Mutating a minibinder against a CZB domain-containing protein

The target is a CZB domain-containing protein from Alphaproteobacteria.

Target sequence: MHERDLLAQVQAAIGAHGAWKLKLSTAVSTGRSDDEPASVCRDDLCRFGVWLHGPDIDPATRESKPYQVIRRLHAEFHQCAGAVLDLVKRGDQARARAFLEGEYTDRSATLIRALTLWKSELQAASELA

Starting binder: MDEKFREFLEILRRILEAFMADPERFKKFAENFDDEGYGFFDQIFELFDQFLKEAEDADEEERELIYELLREINDMFMEAFEEREQ

Predicted complex (target, then binder):
């Protein structure tokens, strides 16, 4: 695996997963979404998740601390996003908003910070090489 | 109230379309996106969320227009960040 490919994937993941907050907020406020909770809760269907679980990641990276942390946080992000949508689809707007503003936001921010840290480490490693 | 929100969304939509029309400009923006940039989405989210809550008092036609514009903007965001290799 090439460090530039890893950096590009991590960078794209920050933007894509950061934007989910707006998508879920719209779903909570409208009571409507085209997304399925059963699909969103999975961590292996989004573009980053397909790559994260795919064969292109070398063994050294798979054993690394940043990868293992991101793998876990990414799964937790999707579980929370799916939970928000499940509450929306069941018509429980009050609980959906509380979960969005609470646990989902905490999980999302934690994932984004971890991705940002990993990006910085990859950038620093690339510059030294 | 609704008209001012619509104007804001239109400005934001035009900014996003300009970034998407110039892939190199968007690539540089994405390369610098970090948790401070996530904080920018927080500010946009707070603005939209506050307005969406107030829109519950707007008539149904105004609410539908607002929701459709937000959906369109969200689709542009998701598409822009997930199209790096398409």
């Amino acid at each position: 695996m090439h460090e530039r490919d890893l950096l590009a994937q991590v960078q794209a993941a920050i933007g894509a997963h950061g934007a989910w907050k707006l998508k879920l907020s719209t779903a909570v406020s409208t009571g409507r979404s085209d997304d399925e909770p059963a699909s969103v809760c999975r961590d292996d269907l989004c573009r980053f998740g397909v790559w994260l679980h795919g064969p292109d990641i070398d063994p050294a990276t798979r054993e690394s601390k940043p990868y293992q942390v991101i793998r876990r946080l990414h799964a937790e992000f999707h579980q929370c996003a799916g939970a928000v949508l499940d509450l929306v689809k069941r018509g429980d707007q009050a609980r959906a908003r509380a979960f969005l503003e609470g646990e989902y936001t905490d999980r999302s921010a934690t994932l984004i910070r971890a991705l940002t840290l990993w990006k910085s480490e990859l950038q620093a490693a690339s510059e030294l090489a | 109230m609704d008209e001012k929100f619509r104007e804001f969304l239109e400005i934001l939509r035009r900014i996003l379309e300009a970034f998407m029309a110039d892939p190199e400009r968007f690539k540089k923006f994405a390369e610098n996106f970090d948790d401070e940039g996530y904080g920018f989405f927080d500010q946009i989210f707070e603005l939209f969320d506050q307005f969406l809550k107030e829109a519950e008092d707007a008539d149904e036609e105004e609410r539908e227009l607002i929701y459709e514009l937000l959906r369109e903007i969200n689709d542009m965001f998701m598409e822009a960040f997930e199209e790096r290799e398409q």

All structures and outcomes here are computed predictions, not measurements.

Trial 1. Problem: Does Asp35Tyr/Glu64Asp make the binder bind better? Solution: No, predicted binding stays about the same. The binder's Asp35 has no stable partner, and tyrosine only grazes the target around Ile112. At position 64, the shorter aspartate keeps the salt bridge to target Arg32. The starting design remains the incumbent, the best design so far.

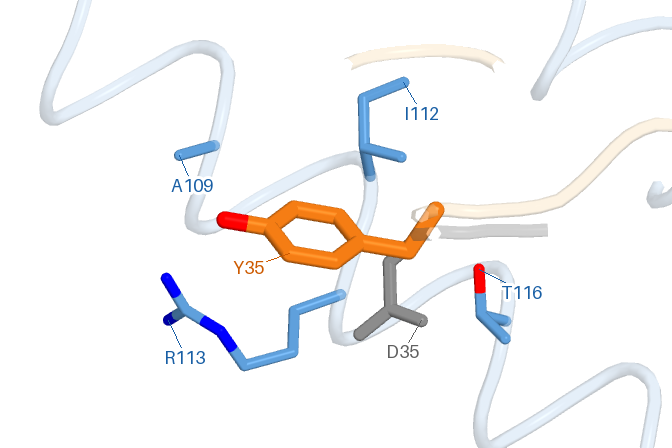
Asp35Tyr, with the old side chain gray, the new one orange, and target Ala109, Ile112, Arg113 and Thr116 blue. These views use one predicted model apiece and draw its polar contacts as dashes; the text counts only contacts that most of the models share.

Trial 2. Problem: How does Asp42Asn/Asn74Ala rate as a modification? Solution: Harmful, the prediction says. In the incumbent, Asp42 pairs with target Lys21, and Asn74 rests against target Leu22 and Lys23. The variant cannot be placed reliably, so either the lost charge or the lost packing could be responsible.

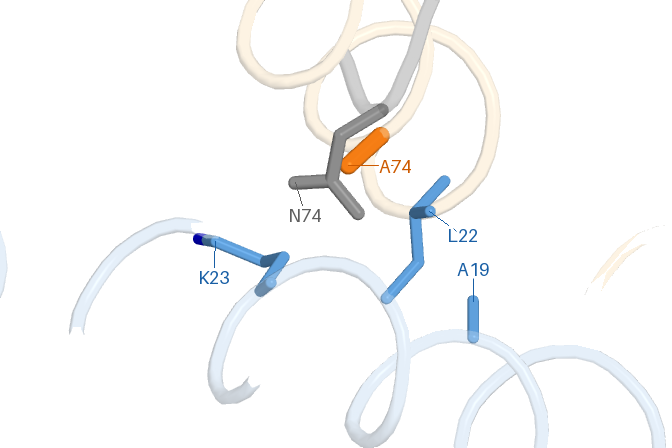
Asn74Ala with target Ala19, Leu22 and Lys23.

Trial 3. Problem: Is binding diminished in the Tyr38Glu/Asp42Asn variant? Solution: No, it is predicted to be about level, and the incumbent stays. Position 38 trades a hydrogen bond to target Ser108 for contact with Ile112, while Asn42 gives up the bridge to target Lys21. That bridge seems dispensable, which casts suspicion on Asn74Ala in trial 2.

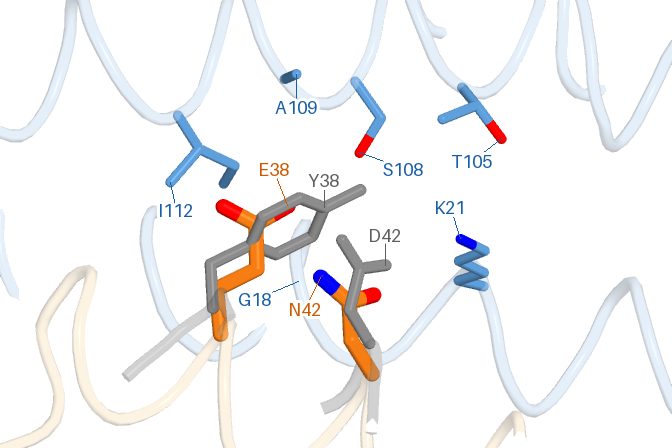
Tyr38Glu/Asp42Asn with target Lys21, Ser108 and Ile112.

Trial 4. Problem: Does Met20Gln/Arg71Glu improve binding? Solution: Yes, predicted binding goes up. The binder's Arg71 holds a positive charge near target Arg32, and glutamate turns that repulsion into a salt bridge. Binder Asn74 also gains a hydrogen bond to the backbone of target Leu22. Position 20 makes no lasting contact before or after, so the charge reversal is the likelier cause. Both mutations enter the incumbent.

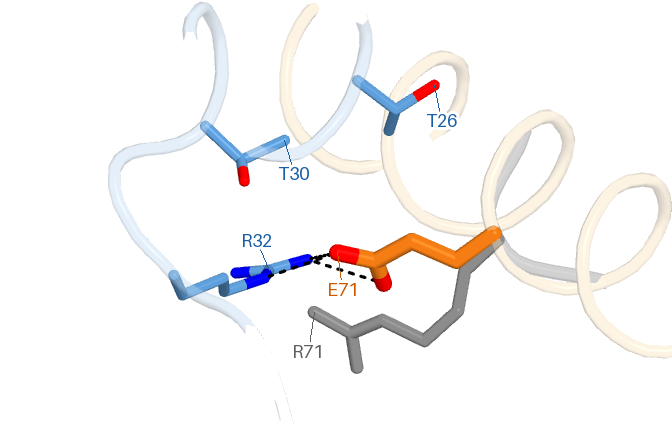
Arg71Glu with target Thr26, Thr30 and Arg32.

Trial 5. Problem: How does Glu31Arg/Glu64Asp rate? Solution: Most likely harmful, by prediction. Position 31 only brushes the target with either side chain. Unlike in trial 1, Asp64 loses the bridge to target Arg32, and binder Phe41 comes away from target Gly15 and Leu22. These losses may explain the decline, but neither mutation can be singled out.

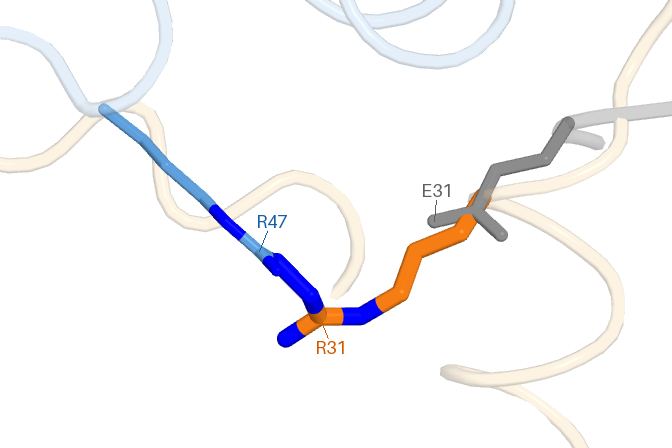
Glu31Arg with target Arg47, the old binder overlaid on the new pose.

Trial 6. Problem: Is binding diminished by Tyr67Ser/Asn74Ile? Solution: Yes, predicted binding is greatly diminished. Ser67 still meets target Thr30, but isoleucine cannot make Asn74's hydrogen bonds to target Thr26 and the Leu22 backbone. The binder shifts, losing its salt bridges to target Arg32 and Lys119, which plausibly adds to the damage.

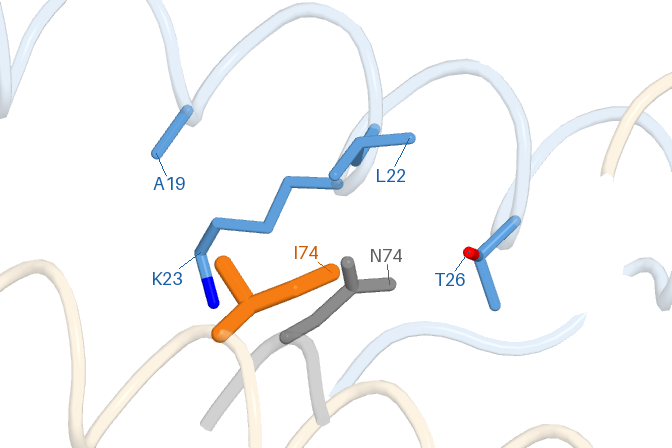
Asn74Ile with target Ala19, Leu22, Lys23 and Thr26.

Trial 7. Problem: Does Glu71Ile/Asn74Ala make binding better? Solution: No, the variant is predicted to bind far worse, and its placement is uncertain. Nonpolar side chains can supply neither Glu71's bridge to target Arg32 nor Asn74's hydrogen bonds, a likely reason for the drop.

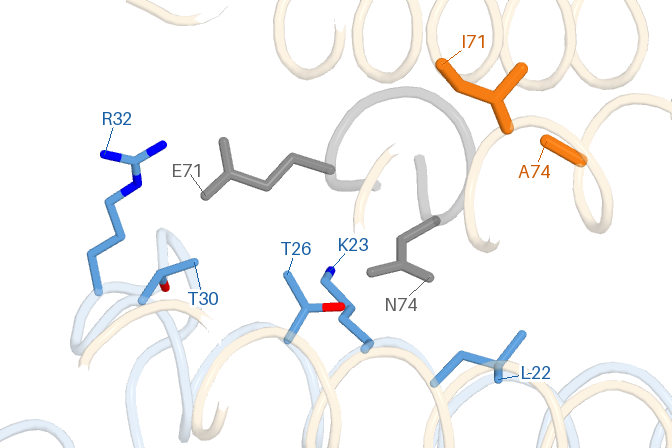
Glu71Ile/Asn74Ala, overlaid on the earlier pose, with target Leu22, Thr26 and Arg32.

Trial 8. Problem: How does Tyr67Ser/Phe81Gln rate? Solution: Very harmful, as modelled, with no dependable pose. In the incumbent, Tyr67 lies against target Thr30, and Phe81 covers target Gly15 and Ala16. Such small residues leave a flat patch of helix that probably suits a ring, though both rings vanish together here.

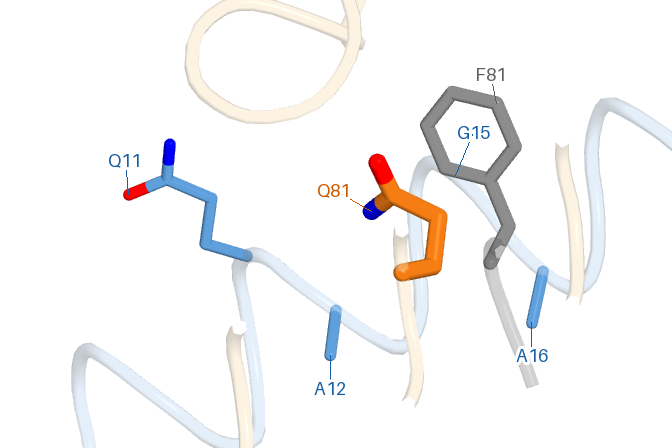
Phe81Gln with target Gln11, Ala12, Gly15 and Ala16.

Trial 9. Problem: Is binding diminished in the Ile44Leu/Phe77His variant? Solution: Yes, computed binding falls steeply. The incumbent's Ile44 and Phe77 both press on target Leu22. Reshaping one and making the other more polar may spoil this hydrophobic cluster, although the variant yields no trustworthy structure to check.

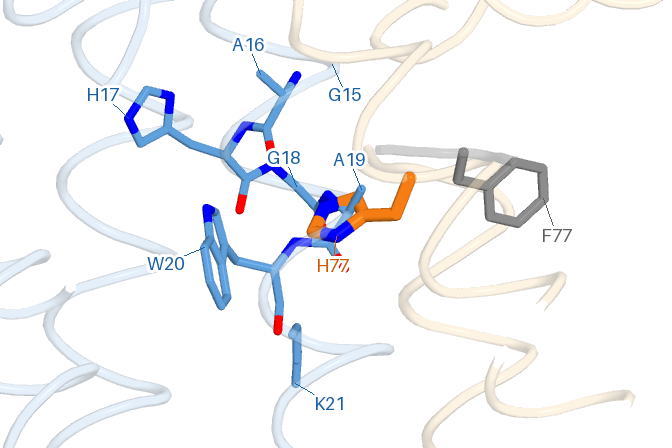
Phe77His, overlaid on the earlier pose, with target Gly15 through Lys21.

Trial 10. Problem: Does Leu52Gln/Asn74Trp strengthen binding? Solution: No, predicted binding is worse. Binder Leu52 sits against target Ser29, which glutamine hardly reaches. Tryptophan contacts target Ala19, Trp20 and Lys23 but lacks Asn74's hydrogen bonds. The binder moves, perhaps to accommodate the bulk, and its Phe41 leaves target Gly15 and Leu22.

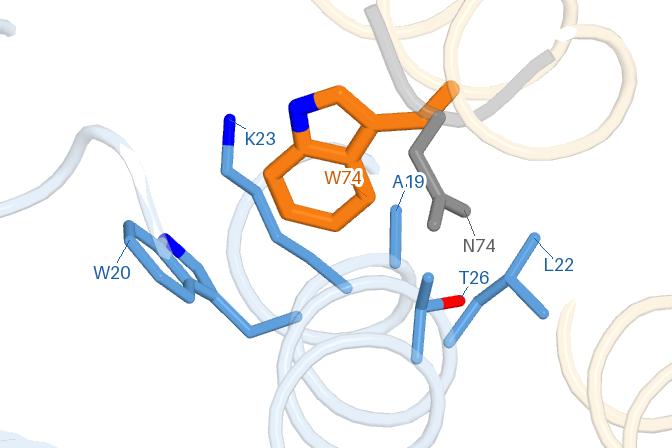
Asn74Trp with target Ala19, Trp20, Leu22, Lys23 and Thr26.

Trial 11. Problem: How does Asn74Ile/Glu83Gly rate? Solution: Neutral, by prediction, so the incumbent stands. Ile74 forfeits the hydrogen bonds but nestles against target Leu22, Lys23 and Thr26, while Gly83 drops a faint contact with target Arg47. The pose shifts, bringing binder Tyr67 onto target Arg32 and letting binder Glu82 hydrogen-bond to target Trp20. Asparagine thus appears replaceable, which points toward Tyr67Ser in trial 6.

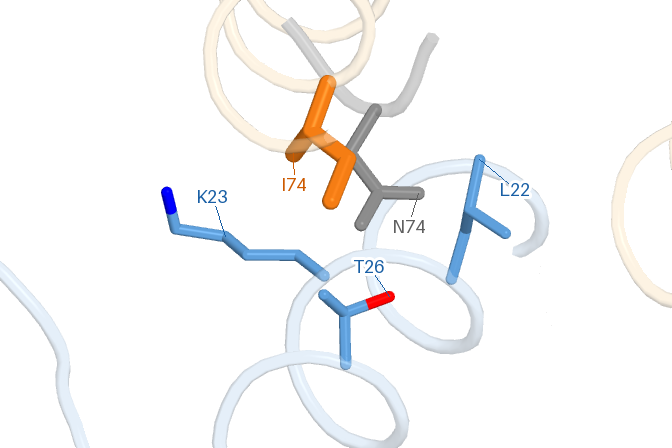
Asn74Ile with target Leu22, Lys23 and Thr26.

Trial 12. Problem: Is binding diminished by Met1Ser/Phe48Leu? Solution: Yes, it is predicted to be much weaker, and no convincing pose emerges. Binder Met1 has no persistent target contact, whereas Phe48 leans on target Leu22, so losing that ring is the more plausible cause.

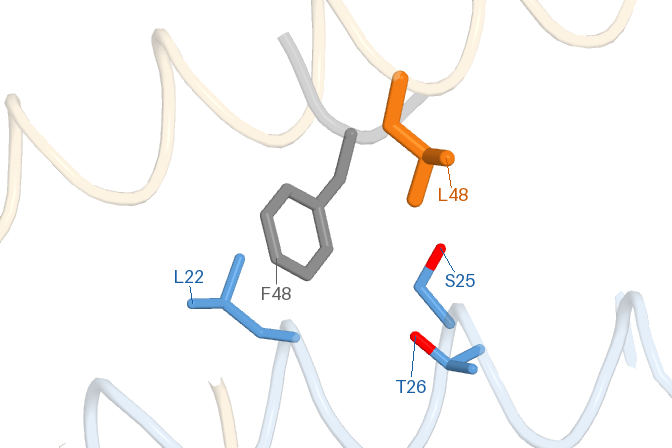
Phe48Leu, overlaid on the earlier pose, with target Leu22, Ser25 and Thr26.

Trial 13. Problem: Does Phe41Met/Asn74Glu help the binder bind? Solution: No, modelled binding goes down. Binder Phe41 spans target Gly15, Gly18, Ala19 and Leu22, while methionine merely skims Ala19. Glu74 keeps its packing but not asparagine's hydrogen bonds. New contacts from binder Phe33 and Tyr38 apparently do not compensate.

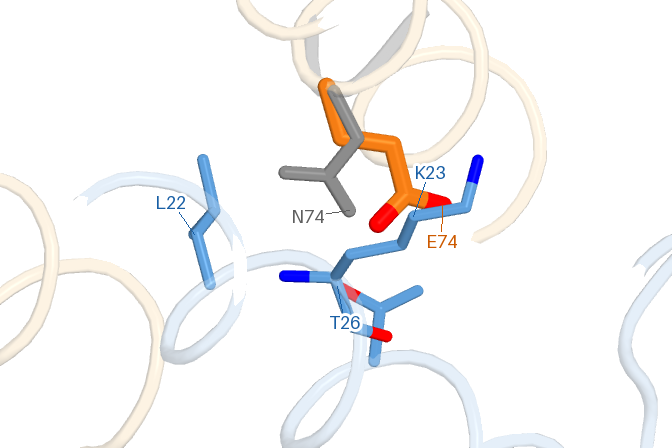
Asn74Glu with target Leu22, Lys23 and Thr26.

Trial 14. Problem: How does Phe45Ile/Glu83Leu rate? Solution: Beneficial, according to the prediction. Ile45 meets target Lys21, Leu22 and Ser25 just as phenylalanine does, and position 83 still only grazes target Arg47. Binder Tyr38 gains contacts with target Gly18, Ser108 and Ile112, while others lapse, including Asp35's bridge to target Lys119. The contacts do not clearly explain the gain. Both mutations join the incumbent.

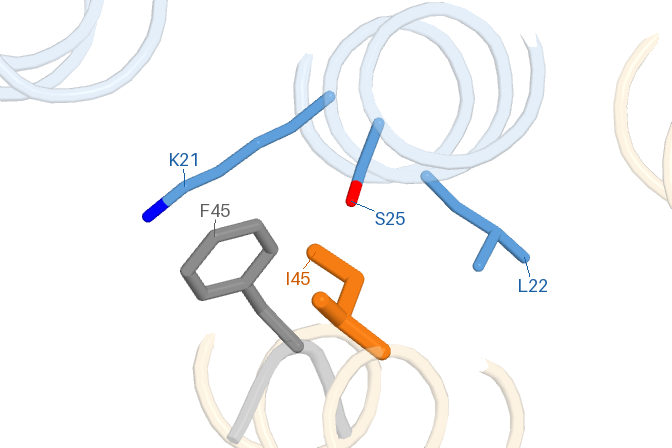
Phe45Ile with target Lys21, Leu22 and Ser25.

Trial 15. Problem: Is binding diminished in the Phe48Leu/Tyr67Phe variant? Solution: Yes, predicted binding is diminished. Position 48 leaves target Leu22 for Thr26 and Ser29, and position 67 keeps target Arg32 but loses Thr30. Binder Asp49 gains a bridge to target Arg97, evidently too little to offset this. As in trial 12, the ring on target Leu22 seems valuable, though neither trial isolates it.

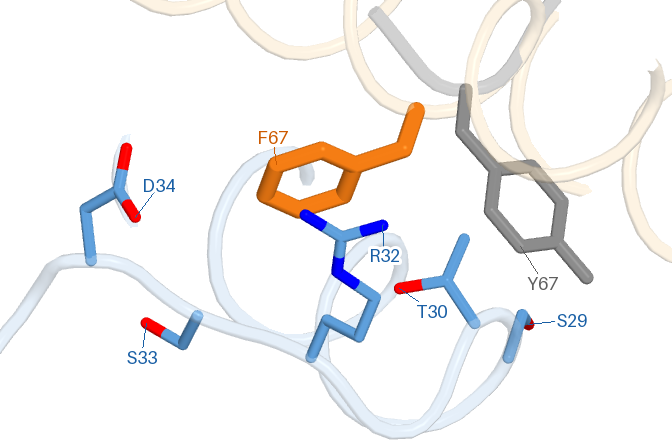
Tyr67Phe with target Ser29, Thr30 and Arg32.

Trial 16. Problem: Does Asp49Leu/Leu83Gly make the binder bind better? Solution: Yes, predicted binding rises greatly. Binder Asp49 only brushes target Ser25 and Ser29, whereas leucine settles against Lys21 and Leu22. Gly83 has no stable contact. The binder shifts, restoring its Asp35 bridge to target Lys119 and moving its Tyr38 onto target Ile14. A larger hydrophobic patch around target Leu22 is the likely explanation, although glycine may contribute. Both mutations are kept.

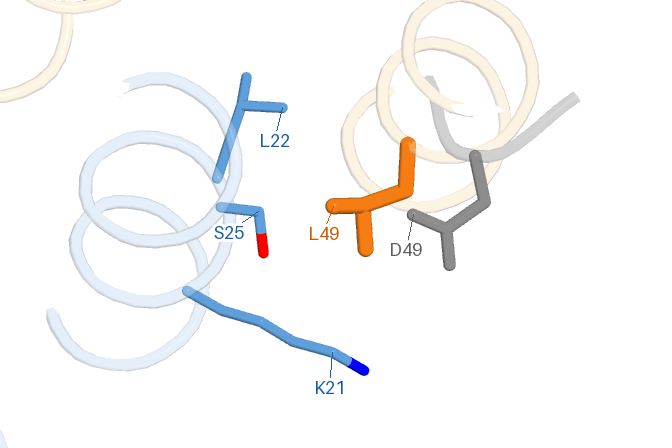
Asp49Leu with target Lys21, Leu22 and Ser25, the old binder overlaid on the new pose.

The best design overall comes from trial 16. It carries Met20Gln/Phe45Ile/Asp49Leu/Arg71Glu/Glu83Gly and is predicted to bind far better than the start, through a confidently modelled interface.

Final binder: MDEKFREFLEILRRILEAFQADPERFKKFAENFDDEGYGFFDQIIELFLQFLKEAEDADEEERELIYELLEEINDMFMEAFEGREQ

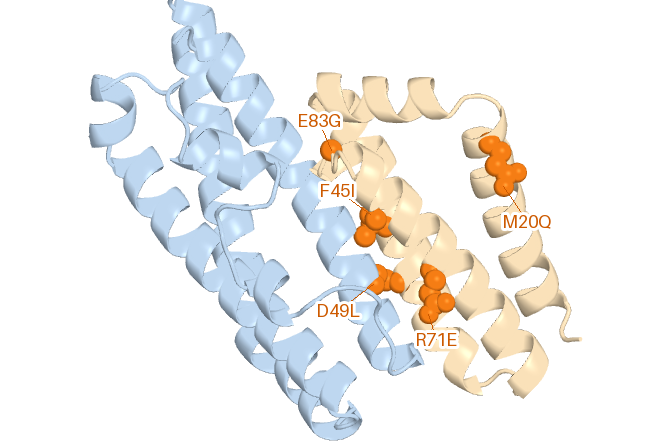
The final complex, with the target pale blue, the binder pale orange and side chains that differ from the start as orange spheres.

Above all, the predictions favor a hydrophobic cluster around target Leu22: aromatic rings at binder positions 48 and 77, with isoleucine at 45 and leucine at 49. They also favor binder Phe41 and Phe81 over the small target residues Gly15, Ala16 and Ala19, and binder Leu52 and Tyr67 near target Ser29 and Thr30. Binder Asn74 combines packing with a hydrogen bond to target Thr26, though isoleucine is tolerated there in one pairing. Around this core, the favored charges complement the target's, with binder Glu64 and Glu71 facing Arg32 and binder Asp35 facing Lys119.

The predictions disfavor a positive charge beside target Arg32, removal of the binder's rings at 41, 48, 67, 77 or 81, and alanine, tryptophan or glutamate at 74. Because every trial pairs two mutations, each of these preferences remains an inference.